Side-chain changes in a nanobody against ribosomal protein uS10

The target was small ribosomal subunit protein uS10 from Bilateria.

Target sequence: MSMAEKKPEVPQISAKNWVRITLTAANVKPLEVVSADLIKRAKDQNLRVKGPVRMPTKILRITTRKTPCGEGSKTWDRFQMRIHKRVIDLLSTDEAAQQLKHIYLEPGVNCDVKVAGDA

Starting nanobody, numbered sequentially along the chain: QVQLQESGGGLVQPGGSLRLSCAASGFSNKKIVFGWVRQAPGEGREWVSAIIQLVNAAYYADSVKGRFTIARDNVKNTLYLLMDSLKSDDTAVYYCARADIDEDTDKLEFSYWGQGTQVTVSS

Backbone model:
Amino acid sequence: MSMAEKKPEVPQISAKNWVRITLTAANVKPLEVVSADLIKRAKDQNLRVKGPVRMPTKILRITTRKTPCGEGSKTWDRFQMRIHKRVIDLLSTDEAAQQLKHIYLEPGVNCDVKVAGDA
Amino acid sequence: QVQLQESGGGLVQPGGSLRLSCAASGFSNKKIVFGWVRQAPGEGREWVSAIIQLVNAAYYADSVKGRFTIARDNVKNTLYLLMDSLKSDDTAVYYCARADIDEDTDKLEFSYWGQGTQVTVSS
Repeated sequence: MSMAEKKPEVPQISAKNWVRITLTAANVKPLEVVSADLIKRAKDQNLRVKGPVRMPTKILRITTRKTPCGEGSKTWDRFQMRIHKRVIDLLSTDEAAQQLKHIYLEPGVNCDVKVAGDA
Repeated sequence: QVQLQESGGGLVQPGGSLRLSCAASGFSNKKIVFGWVRQAPGEGREWVSAIIQLVNAAYYADSVKGRFTIARDNVKNTLYLLMDSLKSDDTAVYYCARADIDEDTDKLEFSYWGQGTQVTVSS
């Protein structure tokens, strides 16, 4: 939880960069909860926030290589998997972004963080 | 090289339980769906369960929902199928399978298959 403030990592000013946080989940409810909480915490840290942007839902249907007698509609067309995606951009230092990332390891929600312009 | 190796099949009585394992490559790739597919004698292949690696979301065919559980261990690169309340019509060869998620299509096709493991449910 609170990692002690073991000495702040040098008082050098980390450059602020746009950080893109991509949240994905199979269920919309936990995705919305995590998105809202992330945005609230970022605003509490006085970070500039863009989003959430609701990306198009990807719908996947399972198919198998069946014999010709298989009825695909019984097994395949009725079974759809959904991947929902939200994108949130923060104007942040690496420190702040990493702290937010560590808080949101929620089961069922995948969180990916990328820093723009970082090599 | 995609590698899928099933184990854990066997003979079990109705109402019994069994755990299948599948050692698999590619667990760090999030654009994969792993699944279990079974084939009963004289029948076509029937999907049983699938898991989306990206979001760790599990799905089940109606015929096994509530009785089977798919799970994974990302440290051991192993996919599991936990089968409870087995019935005689669960008798089949069970295959571990992998589908790659393609941005160009909404259809998932299991393109990589293991050799299969036999599950027999009889009294």

All structures here were modeled, and every statement about binding is a prediction drawn from them rather than a measurement.

The first candidate changed Asp106 to Met and Leu108 to Ala in the nanobody's CDR3, and was predicted to improve binding. Met106 kept the backbone hydrogen bond to target Arg61 and added packing against target Lys58 and Leu60. Ala108 gave up leucine's contact with target Ile62 but still paired with the backbone of target Arg61 and Thr63. A nonpolar side chain at 106 plausibly suited this strand, although the pose also shifted and neither change was tested alone. This candidate became the working design.

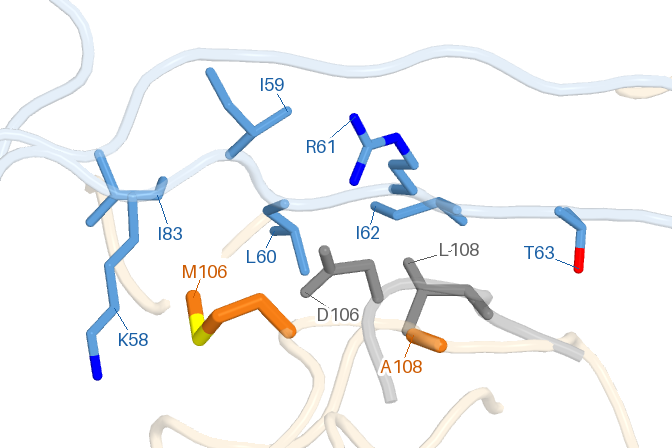
Asp106 to Met and Leu108 to Ala are shown beside target Lys58 through Thr63 and Ile83, with old side chains gray, new ones orange and target residues blue. The close-ups each come from a single predicted structure, whose polar contacts are dashed; the description keeps to bonds found in a majority of the models.

Changing Asn56 to Thr in CDR2 had a negative predicted effect. Asparagine had hydrogen-bonded to the backbone of target Glu106 and Val109, while its own backbone paired with target Gly108. Threonine lay against target Gly108 and Asn110 and hydrogen-bonded to the latter, but lost the bonds to the loop's backbone. Its shorter, branched side chain probably could not stand in for the amide, and Asn56 was retained.

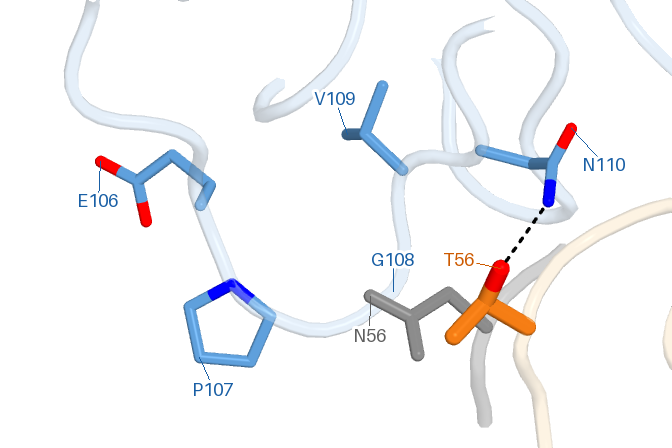
Asn56 to Thr is shown with target Glu106 through Asn110.

A candidate combining Leu54 to Met and Asn56 to Ser in CDR2 underperformed in silico and was set aside. Met54 preserved the backbone hydrogen bond to target Thr24 and the contact with target Ile83, adding a backbone bond to target Asn110. Ser56 only grazed the target loop, so the loss of asparagine's hydrogen bonds was the likelier cause.

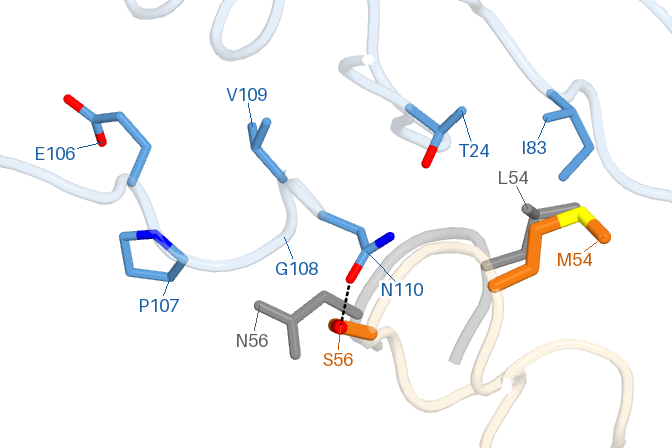
Leu54 to Met and Asn56 to Ser are shown with target Thr24, Ile83 and Glu106 through Asn110.

With Lys30 to Ser in CDR1 and Glu109 to Tyr in CDR3, the next candidate outperformed the working design in silico and replaced it. Position 30 switched its hydrogen bond from target Asn110 to Asp112, and position 109 moved its packing from target Trp76 to Thr63. Elsewhere, nanobody Leu54, Asn56 and Met106 gained contacts with target Thr24, Val109 and Ile83, respectively, while nanobody Val37 left target Thor64's side. A closer overall fit may have been responsible, but the two changes could not be separated.

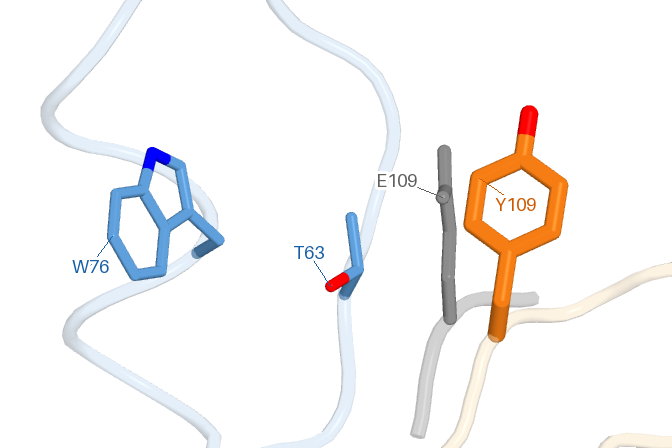
Glu109 to Tyr is shown with target Thr63 and Trp76.

Val33 to Leu in CDR1, together with Ile101 to Thr in CDR3, was predicted to impair binding severely and was dropped. Leucine touched target Ile62 as valine had, but Thr101 scarcely reached target Leu60, against which isoleucine had rested. Nanobody Ser30 also lost its bond to target Asp112, and Ile52 its contact with target Ile62. A smaller, polar residue probably covered the hydrophobic patch poorly, though the larger Leu33 may have disturbed its neighbors too.

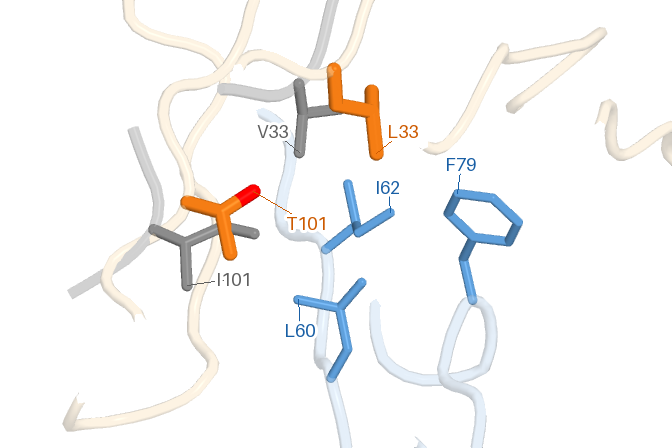
Val33 to Leu and Ile101 to Thr are shown with target Leu60, Ile62 and Phe79.

Leu54 to Thr left predicted binding about the same and was not adopted. Threonine kept the backbone bond to target Thr24 and the contact with target Ile83, but no longer packed against Thr24. This suggested that leucine's full bulk was dispensable here.

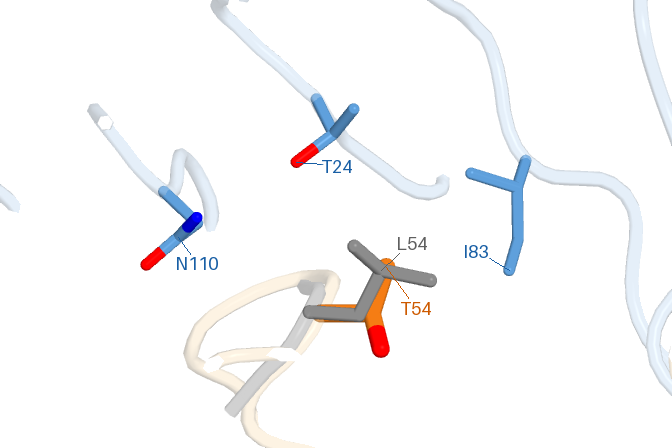
Leu54 to Thr is shown with target Thr24, Ile83 and Asn110.

The predicted effect of Tyr109 to Phe was neutral. Either ring lay against target Thr63, implying that the hydroxyl contributed little. The working design kept tyrosine.

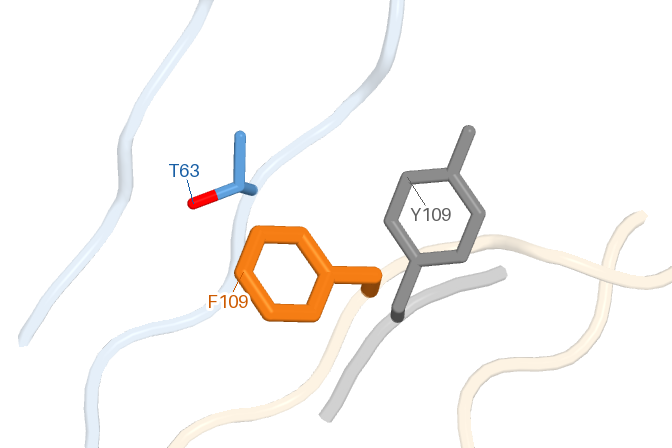
Tyr109 to Phe is shown with target Thr63.

Pairing Val55 to Asn in CDR2 with Met106 to Glu in CDR3 had a strongly negative predicted effect, and neither was kept. Val55 had nestled against target Ala25, Ala26 and Met81, and Met106 against target Lys58, Leu60 and Ile83. The candidate could not be placed reliably on the target, so its contacts were unknown. Polar groups at these largely nonpolar sites would presumably have had to shed water with little in return.

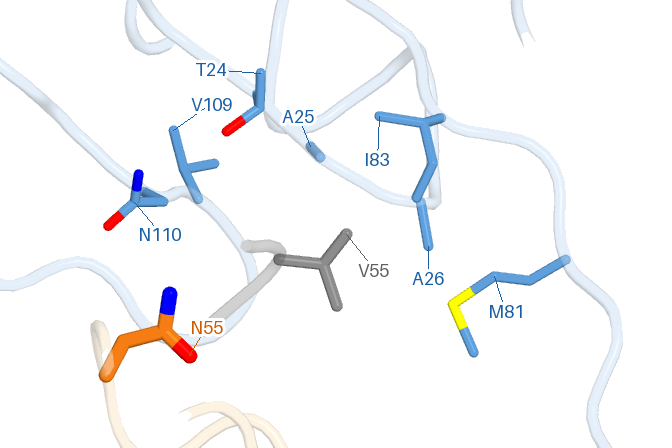
Val55 to Asn, laid onto the earlier design's pose, is shown near target Ala25, Ala26 and Met81.

Gln53 to Pro in CDR2 and Lys107 to Arg in CDR3 together made no appreciable difference in silico. Proline lost glutamine's hydrogen bond to target Asn110. Arginine packed against target Arg61, which lysine had only brushed, but brought like charges close together. These effects may have been small or may have canceled, and the working design stood.

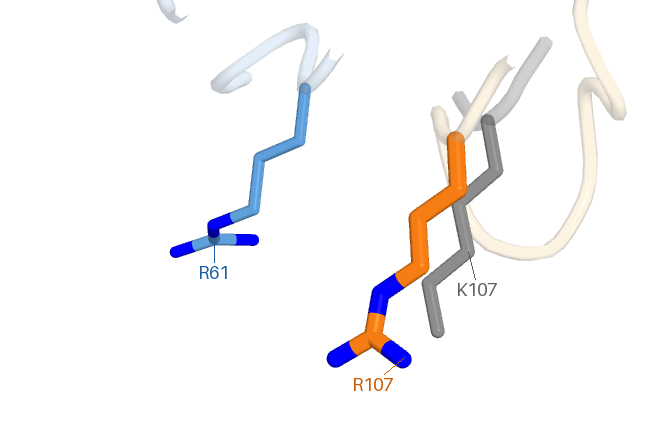
Lys107 to Arg is shown with target Arg61.

A candidate carrying Leu54 to Ile and Tyr59 to Asp in CDR2 roughly matched the working design in silico and was not taken forward. Ile54 held on to target Thr24 but lost target Ile83. Asp59 made only glancing contact with target Phe79, whereas tyrosine had covered both Phe79 and Met81. The contacts did not explain why these losses cost so little.

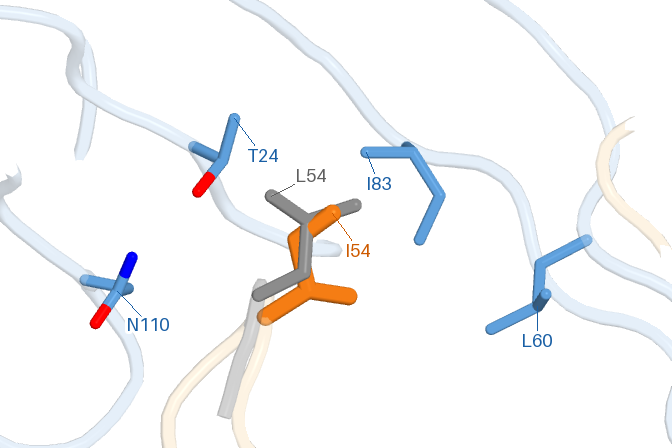
Leu54 to Ile is shown with target Thr24, Leu60, Ile83 and Asn110.

Leu54 to Asn with Asn56 to Phe was predicted to impair binding greatly, and both were discarded. No dependable pose emerged. Phenylalanine could not have supplied asparagine's side-chain bonds to the backbone of target Glu106 and Val109, and may have crowded that loop. Since position 54 had tolerated polar threonine, position 56 was the stronger suspect, although Asn54 could have contributed.

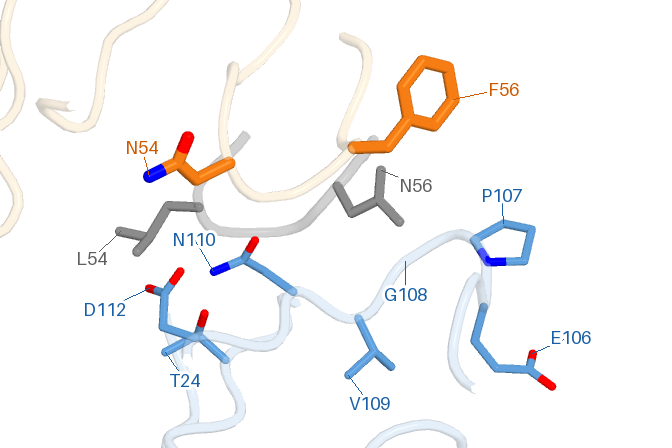
Leu54 to Asn and Asn56 to Phe, laid onto the earlier design's pose, are shown with target Thr24, Glu106 through Asn110 and Asp112.

For Lys31 to Tyr in CDR1, the predicted effect was positive, and the change entered the working design. Lysine had made no consistent target contact, and tyrosine only skimmed target Lys85, while neighboring nanobody Ser30 gained a hydrogen bond to target Asn110. The benefit may have been indirect, arising from a better-positioned loop or the removal of a positive charge near target Lys85.

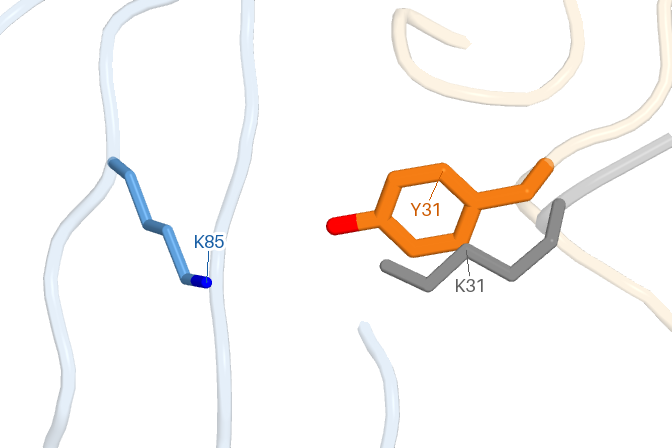
Lys31 to Tyr is shown with target Lys85.

Predicted binding was essentially unchanged by Met106 to Phe. The ring retained methionine's contacts with target Lys58, Leu60 and Ile83 and added Ile59, and the backbone bond to target Arg61 persisted. The site apparently accepted either large nonpolar residue, and methionine stayed.

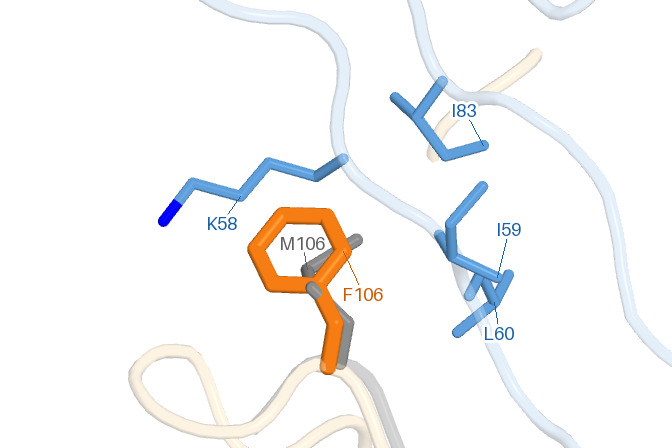
Met106 to Phe is shown with target Lys58, Ile59, Leu60 and Ile83.

Val55 to Leu underperformed by a wide margin in silico and was rejected. Valine had fitted against target Ala25, Ala26 and Met81, whereas the leucine candidate yielded no trustworthy pose. Because both residues are hydrophobic, this single change pointed to a tight constraint on size or branching.

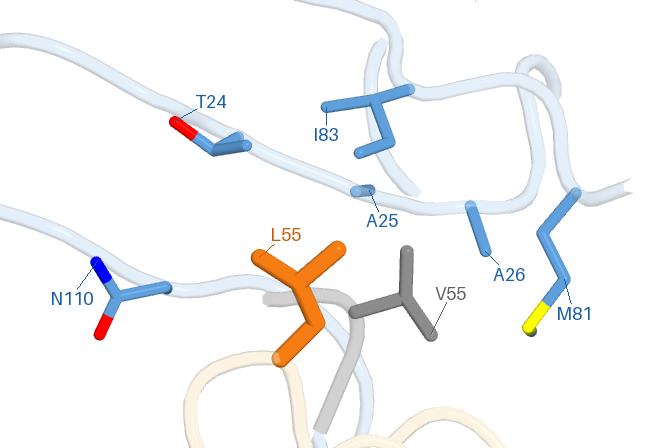
Val55 to Leu is shown near target Ala25, Ala26 and Met81.

When Val33 to Trp in CDR1 accompanied Ile52 to Ser in CDR2, the predicted effect was sharply negative, and the working design was retained. Tryptophan reached target Leu60 and Met81 as well as Ile62, but serine lost isoleucine's packing against target Ile62, Phe79 and Met81. The added ring seemingly could not make up for that loss, or was itself too bulky.

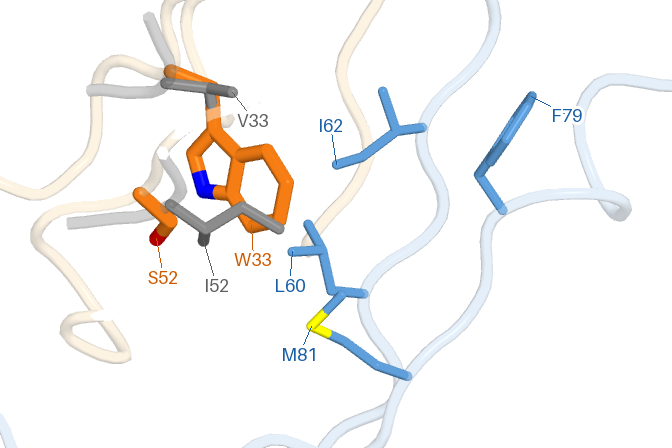
Val33 to Trp and Ile52 to Ser are shown with target Leu60, Ile62, Phe79 and Met81.

Ser30 to Thr combined with Val55 to Phe was predicted to impair binding heavily and was not kept. Thr30 lost serine's hydrogen bonds to target Asn110 and Asp112. Phe55 lay against target Ile83 instead of occupying valine's site. This agreed with a size limit at position 55, though either change could have been costly.

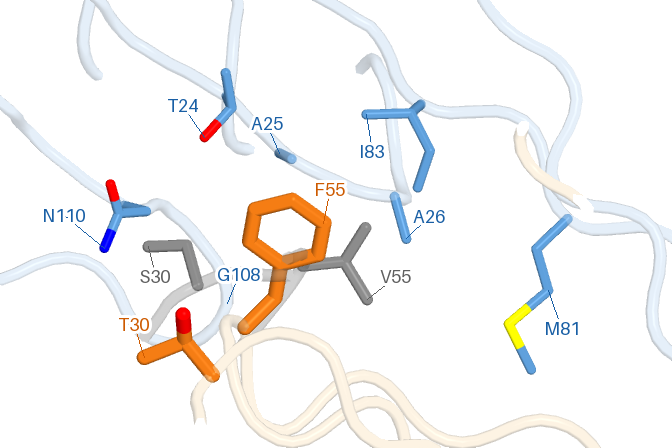
Ser30 to Thr and Val55 to Phe are shown with target Ala25, Ala26, Met81, Ile83 and Asn110.

The best design overall carried Lys30 to Ser, Lys31 to Tyr, Asp106 to Met, Leu108 to Ala and Glu109 to Tyr. It far outperformed the starting nanobody in silico, and its interface was modeled with confidence.

Final sequence: QVQLQESGGGLVQPGGSLRLSCAASGFSNSYIVFGWVRQAPGEGREWVSAIIQLVNAAYYADSVKGRFTIARDNVKNTLYLLMDSLKSDDTAVYYCARADIDEDTMKAYFSYWGQGTQVTVSS

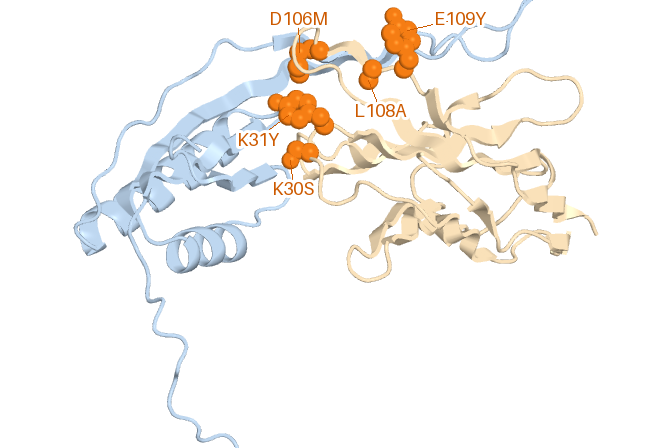
The whole final complex is shown with the target pale blue, the nanobody pale orange and the side chains that differ from the start as orange spheres.

The predictions favored a binder that covered the target's hydrophobic strand residues Leu60, Ile62, Phe79, Met81 and Ile83. In the nanobody, that meant Val33, Ile52 and Ile101, each varied only alongside another change, and a large nonpolar residue, Met or Phe, at 106. The backbone at nanobody positions 106 and 108 paired with target Arg61 and Thr63, for which alanine sufficed at 108. Single changes supported compact Val55 against target Ala25, Ala26 and Met81, the Asn56 amide against the backbone of the target's Glu106 to Val109 loop, and tyrosine over lysine at 31. The favored design also had a small hydrogen-bonding serine at 30, facing target Asn110 and Asp112, and an aromatic ring at 109 against target Thr63.

Nanobody positions 53, 54, 59 and 107 appeared more forgiving. The predictions disfavored larger residues at 55 and every replacement tried at 56. With the caution due to paired changes, they also argued against polar residues at 52, 55 and 101, acidic ones at 106, and extra bulk at 30 or 33.